Client: The site I am looking at has an arginine on a loop beside a patch of helices. The target is KdsC, a 3-deoxy-D-manno-octulosonate 8-phosphate phosphatase from Gemmatimonadota, and the binder is a nanobody.

The target sequence is: MPQTTARQIRLVVFDVDGVMTDGGIYMGEAGDGNPLELKRFNVQDGLGIKFLQAANLQVALLSGRVSEATRMRAAELGVRDVFQDAGARKIPVLQRLLDARGLGWSAVALLGDDLADLPVLRRVGLPATVADAAPEVLRVAAWQSTRRGGHGAVREFVEALLRARGEWTGLVDEYCRKRSG

The starting design is: QVQLVETGGGLVQTGGSLRLSCKASGRITDNAVFGWFRQAPGKERDFVAKILVFLDTTTYADSVKGRFTISRDNASNMVYLLMNNLKPEDTAVYYCAAPQIISGSLYRPDEYDYWGQGTQVTVSS

Folding the sequences together gives this model.
Amino acid sequence: MPQTTARQIRLVVFDVDGVMTDGGIYMGEAGDGNPLELKRFNVQDGLGIKFLQAANLQVALLSGRVSEATRMRAAELGVRDVFQDAGARKIPVLQRLLDARGLGWSAVALLGDDLADLPVLRRVGLPATVADAAPEVLRVAAWQSTRRGGHGAVREFVEALLRARGEWTGLVDEYCRKRSG
Amino acid sequence: QVQLVETGGGLVQTGGSLRLSCKASGRITDNAVFGWFRQAPGKERDFVAKILVFLDTTTYADSVKGRFTISRDNASNMVYLLMNNLKPEDTAVYYCAAPQIISGSLYRPDEYDYWGQGTQVTVSS
């Protein structure tokens, strides 16, 4: 991961299914008959996202699926910028966010895995993917994790980004110091 | 959910120092952010500094970098703004603020949901 590219990043965007999760969706009904959808999120990924926030980087989730599980996970991590669009039209959504924040596409890193991510991956400053991504995504990505989606790929990306920015070791030291009291 | 009360304002000479305090009460999570803003007469509220509870990481407006220090006491839930080398242009009402949840860069007042009543700081020539 080039240091100059990493230092330009101000916004980190994650796809949810197949990136923060393994792409599995558990579907059923709650006890009251209402629809229930469950997702499995990785704990190490969560800590990684908190480290991005500690590095003064903005974080957004961009999903082509509307899911209560995603809303709940975002709230737990303190991420308000959550965009869930069943039409999977990610460019218009992300462009509106960039305009509101005064950011260009070159300031965006995006971790995606599948065909719905291709339009945004072709435009961002740092297109990234996971080990088990679609072949078309691999061709446009500038960085790929060794871990699969939902199995630490987000954490691996965060470590790589913050190391390239020269910030990882300092944040880890601070984390350890805060927990030594 | 979160209540904020500022103290420590007052009159100080140019070049002097002052420490503002903000007592935060209510539910304070690992995701909490506390900011200081200031509002000079006839102007909008401007960002001064912020601190993220998770690792106590700090960010400062360029105009105060090197002169102001934001800090936090975990035990008492106090947030401080130590202001050194004060200038007349630092004269303002200072506000402690917190968002309900993190959104955006947190440099803008409209990104914050909870506000204290403010404390006046006056820097005389």
């Amino acid at each position: 991961m080039p240091q100059t590219t990493a230092r330009q990043i101000r916004l980190v965007v994650f796809d949810v299914d197949g990136v923060m999760t393994d792409g599995g969706i558990y579907m059923g009904e709650a006890g009251d008959g209402n629809p229930l959808e469950l997702k499995r999120f990785n704990v190490q990924d969560g800590l990684g996202i908190k480290f991005l926030q500690a590095a003064n980087l903005q974080v957004a989730l961009l999903s082509g699926r509307v899911s209560e599980a995603t809303r709940m996970r975002a709230a737990e991590l303190g991420v308000r910028d959550v965009f869930q669009d069943a039409g999977a039209r990610k460019i218009p959504v992300l462009q509106r966010l960039l305009d509101a924040r005064g950011l260009g596409w070159s300031a965006v890193a995006l971790l995606g895995d599948d065909l719905a991510d291709l339009p945004v991956l072709r435009r961002v400053g740092l297109p990234a993917t996971v080990a088990d991504a679609a072949p078309e995504v691999l061709r446009v990505a500038a960085w790929q994790s060794t871990r699969r989606g939902g199995h630490g790929a987000v954490r691996e990306f965060v470590e790589a980004l913050l190391r390239a920015r020269g910030e990882w070791t300092g944040l880890v030291d601070e984390y350890c110091r805060k927990r030594s009291g | 959910q979160v209540q904020l009360v500022e103290t420590g304002g007052g009159l100080v000479q140019t070049g002097g120092s002052l420490r503002l305090s903000c007592k935060a009460s209510g539910r304070i999570t690992d995701n909490a952010v506390f900011g200081w803003f200031r509002q000079a007469p006839g102007k909008e509220r401007d960002f001064v500094a912020k601190i993220l509870v998770f690792l106590d990481t700090t960010t400062y407006a360029d105009s105060v970098k090197g002169r102001f220090t934001i800090s936090r006491d975990n035990a008492s839930n106090m947030v401080y703004l130590l202001m050194n080398n004060l200038k007349p242009e630092d004269t303002a009402v200072y506000y402690c603020a917190a968002p309900q949840i993190i959104s955006g860069s947190l440099y803008r007042p409209d990104e914050y949901d909870y506000w204290g009543q403010g404390t006046q700081v006056t820097v005389s020539s």

How do they meet?

Consultant: That arginine is R80, with each chain numbered sequentially and no antibody scheme applied. Every structure and every change in binding here is a computational prediction, unconfirmed by measurement.

The binder's CDR3 runs along that loop: I101 rests against target G78, V79 and R80, I102 pairs with the R80 backbone, and S103 hydrogen-bonds to target D81 and R101. From CDR2, F54 and L55 cover a largely hydrophobic helical patch around target F51 and Y175. In CDR1, D30 forms a salt bridge with target K50.

Client: What does the first trial, T59L in CDR2, do?

Consultant: It ranks far worse than the start. Binder T59 only grazes target N56, yet with leucine no reliable complex is predicted. A larger side chain with no hydroxyl may be a poor neighbour for that polar amide, though so light a contact hardly explains the size of the loss.

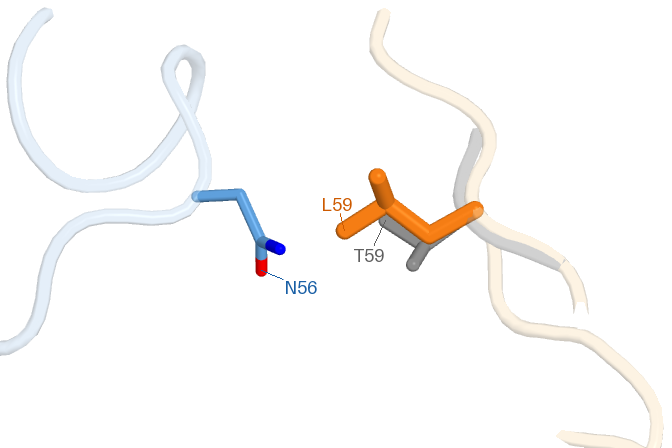
T59L near target N56, overlaid on the earlier pose, with the old side chain gray, the new one orange and target residues blue. Here and below, any dashes link polar atoms that lie close in one sampled model; the text goes by what most predictions agree on, which may be fewer bonds.

Client: And T57V, two residues away?

Consultant: Predicted binding is sharply reduced. Binder T57 lies against target A54 and hydrogen-bonds to its backbone. Valine has nearly the same shape but cannot make that bond, which may be why this variant has no dependable placement.

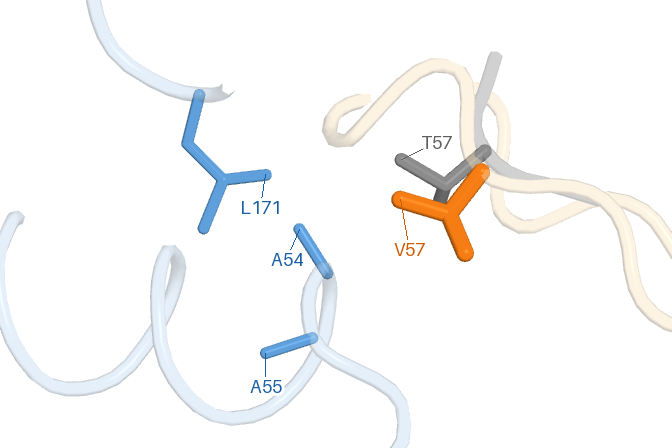
T57V on the earlier pose, with target A54, A55 and L171.

Client: What about K50H, L55N, I102Y and R108W together?

Consultant: The combination underperforms badly in silico. Originally, binder K50 hydrogen-bonds to target N56, L55 covers target F51, A54, L171, E174 and Y175, I102 pairs with target R80, and R108 brushes target A100. The variant cannot be placed with confidence. Putting polar asparagine on the hydrophobic patch is a plausible cost, but no mutation is isolated.

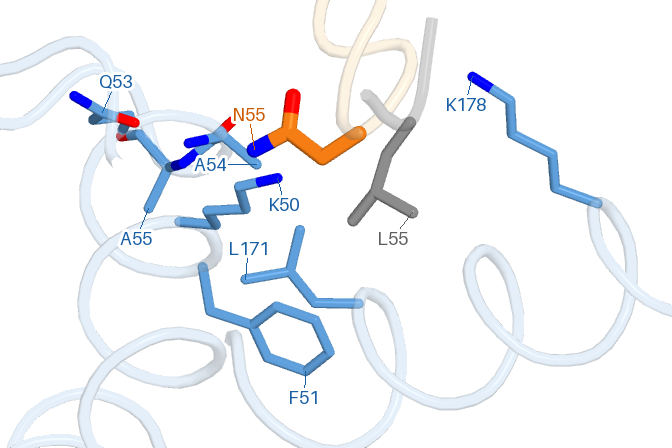
L55N on the earlier pose, with target residues including F51, A54 and L171.

Client: How does D113W in CDR3 fare?

Consultant: It is expected to be a much weaker binder. Binder D113 lies just within reach of target R80, and the tryptophan variant yields no convincing complex. Replacing a negative charge with a bulky ring beside an arginine may remove an attraction and add crowding.

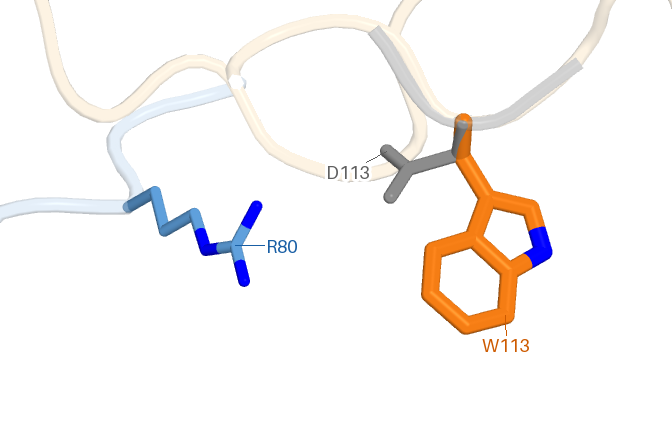
D113W beside target R80, overlaid on the earlier pose.

Client: What happens with F54L?

Consultant: The modelled interface deteriorates severely. Binder F54 nestles among target L47, K50, F51 and Y175, whereas leucine leaves the docking uncertain. Hydrophobicity alone seems insufficient here, perhaps because a broad ring fills the space beside two target aromatics better.

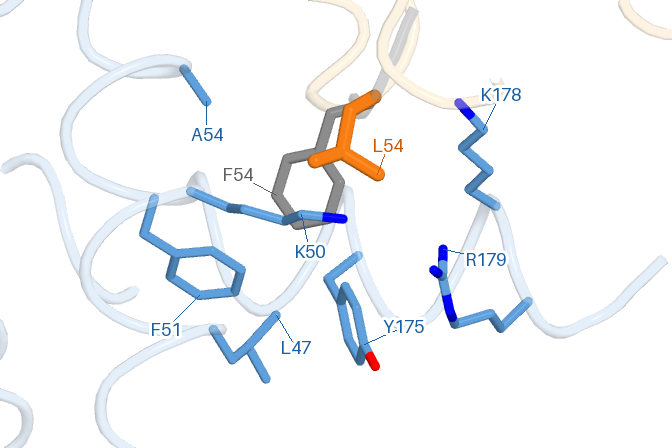
F54L on the earlier pose, with target residues including L47, K50, F51 and Y175.

Client: And I101E?

Consultant: It ranks far worse, so the start remains the best design so far. Binder I101 lies across target G78, V79 and R80, and glutamate gives no trustworthy arrangement. An acid might look attractive near R80, but this position probably needs nonpolar packing against the loop.

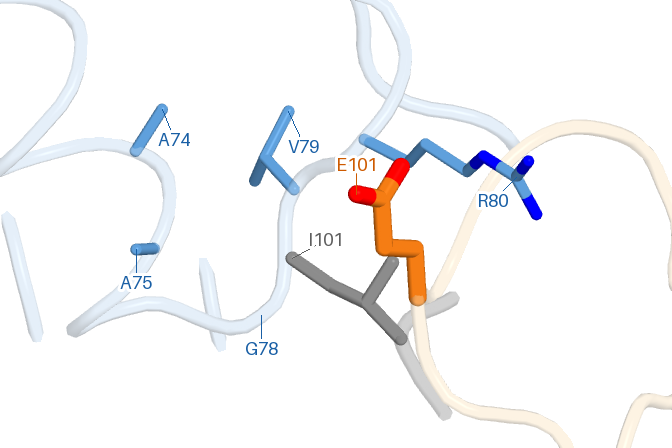
I101E on the earlier pose, with target A74, A75, G78, V79 and R80.

Client: What does Y107L do in CDR3?

Consultant: Predicted binding is greatly improved, and this becomes the best design so far. Binder Y107 hydrogen-bonds to target N56, while leucine makes no lasting target contact. Binder T59 now bonds to N56, and N31 to target K50. The D30 salt bridge, L52's packing against target A54 and G104's backbone bond to target D81 are lost. These exchanges do not clearly explain the gain; the smaller residue may let the loops settle differently.

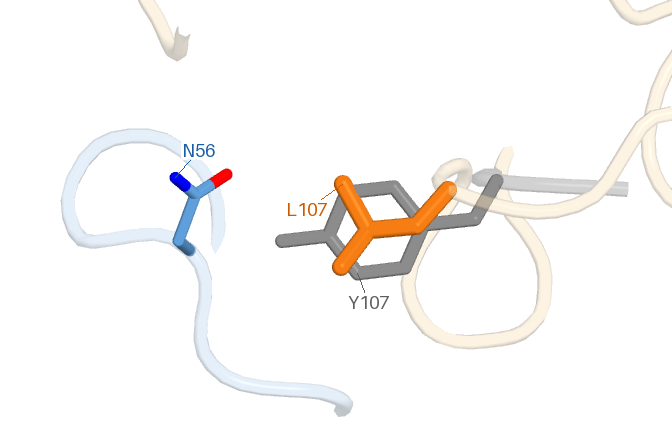
Y107L beside target N56.

Client: With L107 carried forward, what about S105P?

Consultant: That ranks worse and is not kept. Binder S105 skims target Q58, and proline packs against it more fully. Closer contact need not mean a better design: proline also restricts the backbone, which might cost more than the packing returns in this version of CDR3.

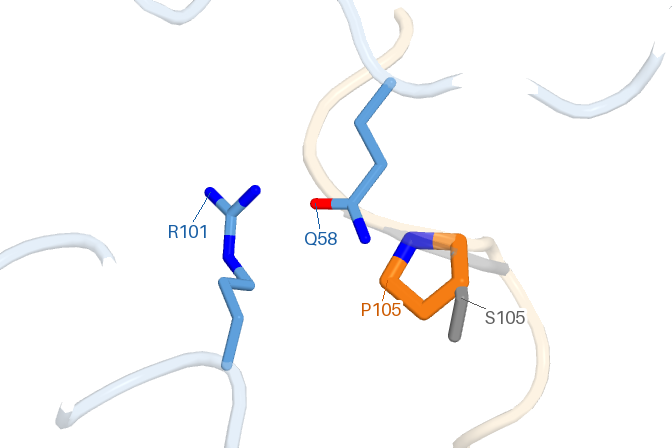
S105P with target Q58 and R101.

Client: How about T57V, I101K, L106G and L107Y as a set?

Consultant: They underperform by a wide margin in silico. The nanobody takes a different pose, in which none of the four new residues holds a steady target contact. Gone are T57's bond to target A54 and I101's packing along the R80 loop. Lysine near that arginine could be unfavorable, but its effect cannot be separated from the others.

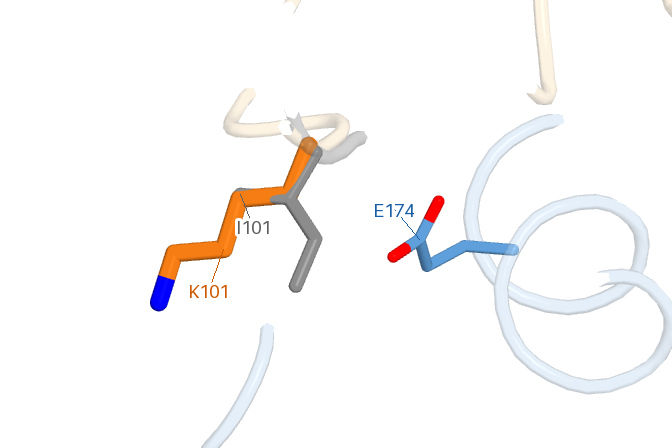
I101K with target E174, the old binder overlaid on the new pose.

Client: And V33T, L52N, V53G and R108P?

Consultant: This variant is expected to bind much more weakly. Of the four original residues, only L52 reaches the target, lightly, at Q53, A54 and N56, yet no reliable complex emerges after the mutations. Direct contacts explain little. Adding glycine and proline may disturb the loops that present other residues.

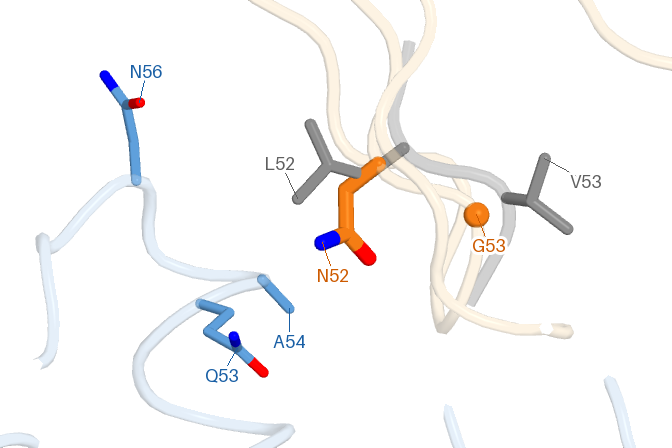
L52N and V53G with target Q53, A54 and N56.

Client: What comes of I101L?

Consultant: The modelled interface improves greatly, giving a new best design so far. Leucine keeps the packing against target G78, V79 and R80, reaches A75 as well, and hydrogen-bonds through its backbone to R80. Binder I102 gains a backbone pairing with target G78, and D113 forms a salt bridge with R80. At target K50, the D30 salt bridge returns as N31's bond is lost. Moving the side-chain branch one carbon outward seems to let CDR3 fit the loop more closely.

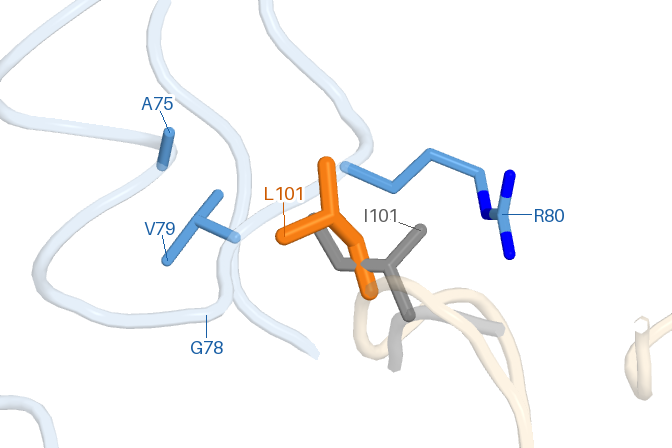
I101L with target A75, G78, V79 and R80.

Client: On the design with L101 and L107, what does F54V do?

Consultant: Predicted binding drops steeply. The ring's contacts with target L47, K50, F51 and Y175 give way to an uncertain placement. Valine is smaller still than leucine, supporting the idea that this position needs reach and a broad surface.

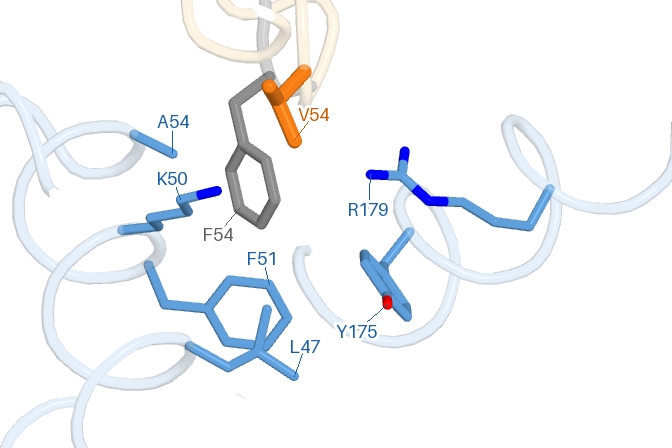
F54V on the earlier pose, with target residues including L47, F51 and Y175.

Client: And L101P?

Consultant: It ranks far worse. Proline retains the packing against target G78, V79 and R80 and the backbone bond to R80, and binder L52 regains target A54. However, position 101 no longer reaches target A75. Isoleucine also lacks that contact, so it may be part of leucine's advantage, although proline's rigidity could matter too.

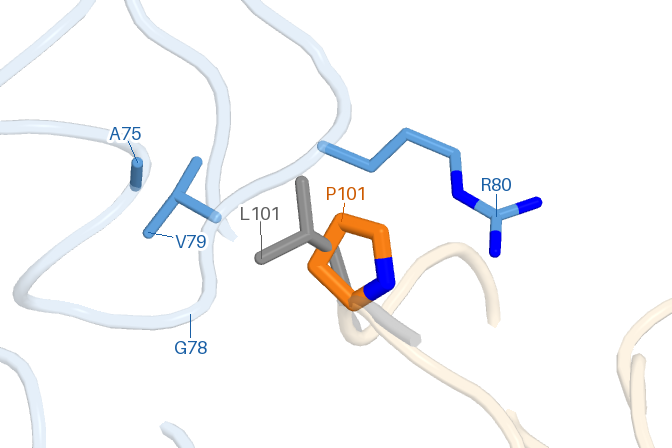
L101P with target A75, G78, V79 and R80.

Client: What about T57V, P99V, Q100N and S105P together?

Consultant: This set outperforms the best design so far in silico, and all four mutations are carried forward. V57 trades the hydrogen bond to target A54 for packing against it. Binder L52 and F54 also close in on A54, while L55 loses target A54 and L171, and T59 loses its bond to target N56. The mutated CDR3 residues touch the target only lightly: V99 at R80, P105 at Q58, and N100 at G78, where Q100 had grazed R80.

T57V and S105P each rank worse alone in earlier designs, so their effects appear to depend on the surrounding sequence. No single mutation can take the credit.

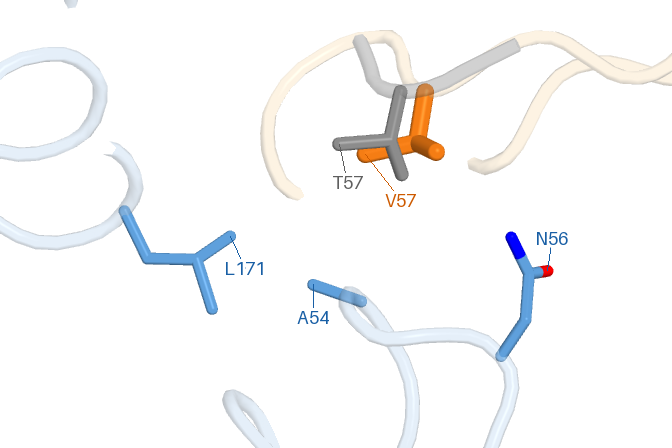
T57V with target A54, N56 and L171.

Client: How does F54R fare from there?

Consultant: A much weaker binder is expected. Binder F54 now touches target L47, K50, F51, A54 and Y175, and arginine gives no credible docking. It has the length, but probably brings an unwelcome positive charge into a hydrophobic patch bordered by target K50.

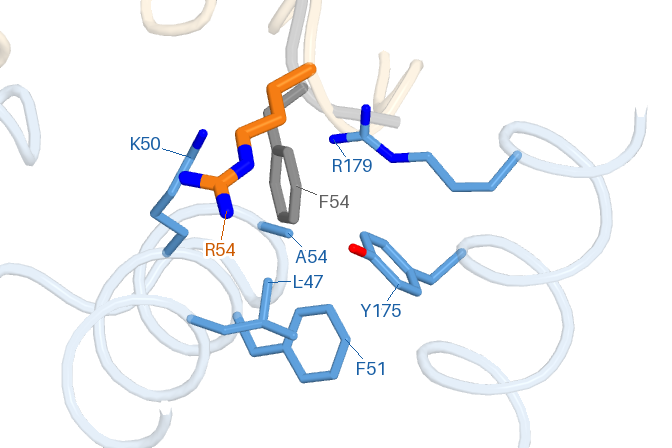
F54R on the earlier pose, with target residues including K50, F51, Y175 and R179.

Client: And F54D, L101D, I102Q and G104T?

Consultant: The modelled interface deteriorates drastically, with no dependable pose. Three hydrophobic residues become charged or polar: F54 on the helical patch, L101 against target A75, G78 and R80, and I102 against target Q53. G104, close to target Q58, D81 and R101, gains a side chain. Burying acids in both main contact regions is probably costly, though the individual effects are unresolved.

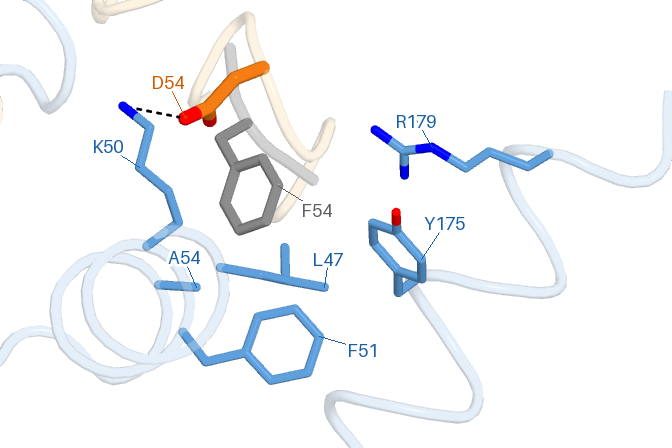
F54D with target residues including L47, K50, F51 and Y175.

Client: What does I102Y do alone?

Consultant: Predicted binding is greatly reduced. Like isoleucine, tyrosine leans on target Q53 and pairs its backbone with G78 and R80, so the contacts do not explain the loss. The larger ring may fit less comfortably while touching the same partners.

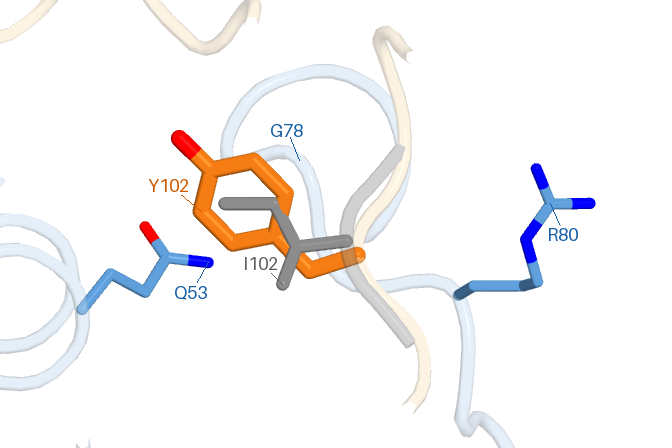
I102Y with target Q53, G78 and R80.

Client: What about V99P, N100Q, P105S and L107Y?

Consultant: Restoring these starting residues ranks far worse. Binder V99, N100 and P105 only brush target R80, G78 and Q58, respectively, and L107 has no persistent contact, yet the variant cannot be reliably placed. These positions may act through the shape of CDR3. The loss is consistent with the earlier gain from Y107L, but this trial does not isolate it.

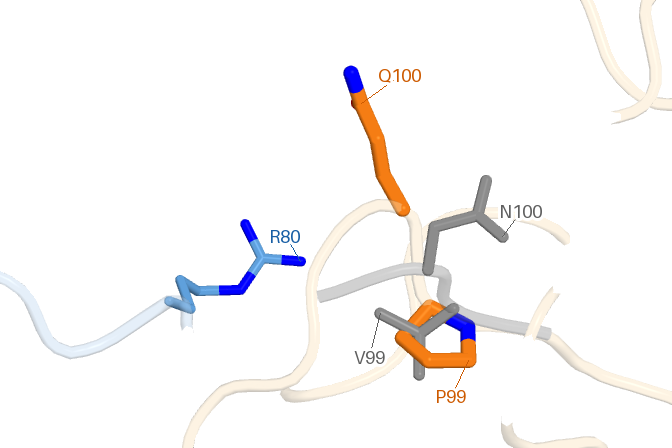
N100Q and V99P near target R80, overlaid on the earlier pose.

Client: Which design is best overall?

Consultant: The one carrying T57V, P99V, Q100N, I101L, S105P and Y107L. It ranks far better than the start, and its interface is predicted with confidence.

Its sequence is: QVQLVETGGGLVQTGGSLRLSCKASGRITDNAVFGWFRQAPGKERDFVAKILVFLDVTTYADSVKGRFTISRDNASNMVYLLMNNLKPEDTAVYYCAAVNLISGPLLRPDEYDYWGQGTQVTVSS

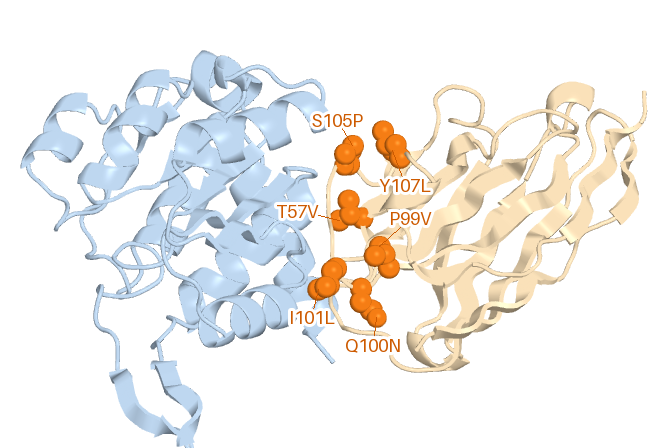
The whole final complex, with the target pale blue, the binder pale orange and side chains that differ from the start as orange spheres.

Client: So what does this target want from a binder?

Consultant: The predictions favor two hydrophobic anchors. On the helical patch around target F51 and Y175, they favor aromatic F54 in CDR2, with L55 alongside and L52 and V57 against target A54. At the R80 loop, they favor L101, which reaches target A75, followed by I102, whose backbone pairs with G78 and R80.

Polar contacts surround these anchors in the model. Binder N31 hydrogen-bonds to target K50 and the E76 backbone, and S103 to target D81 and R101. Binder D56 and D113 form salt bridges with target K178 and R80, respectively. Of those four binder residues, only D113 is probed by a trial. Away from direct contact, leucine is favored over tyrosine at 107, while V57, V99, N100 and P105 are supported only as a group.

The predictions argue against smaller aliphatic or charged residues at binder position 54, charge or proline at 101, tyrosine at 102, leucine at 59 and tryptophan at 113. They also favor caution with loop residues that hardly touch the target, since changing them can unsettle the whole modelled complex.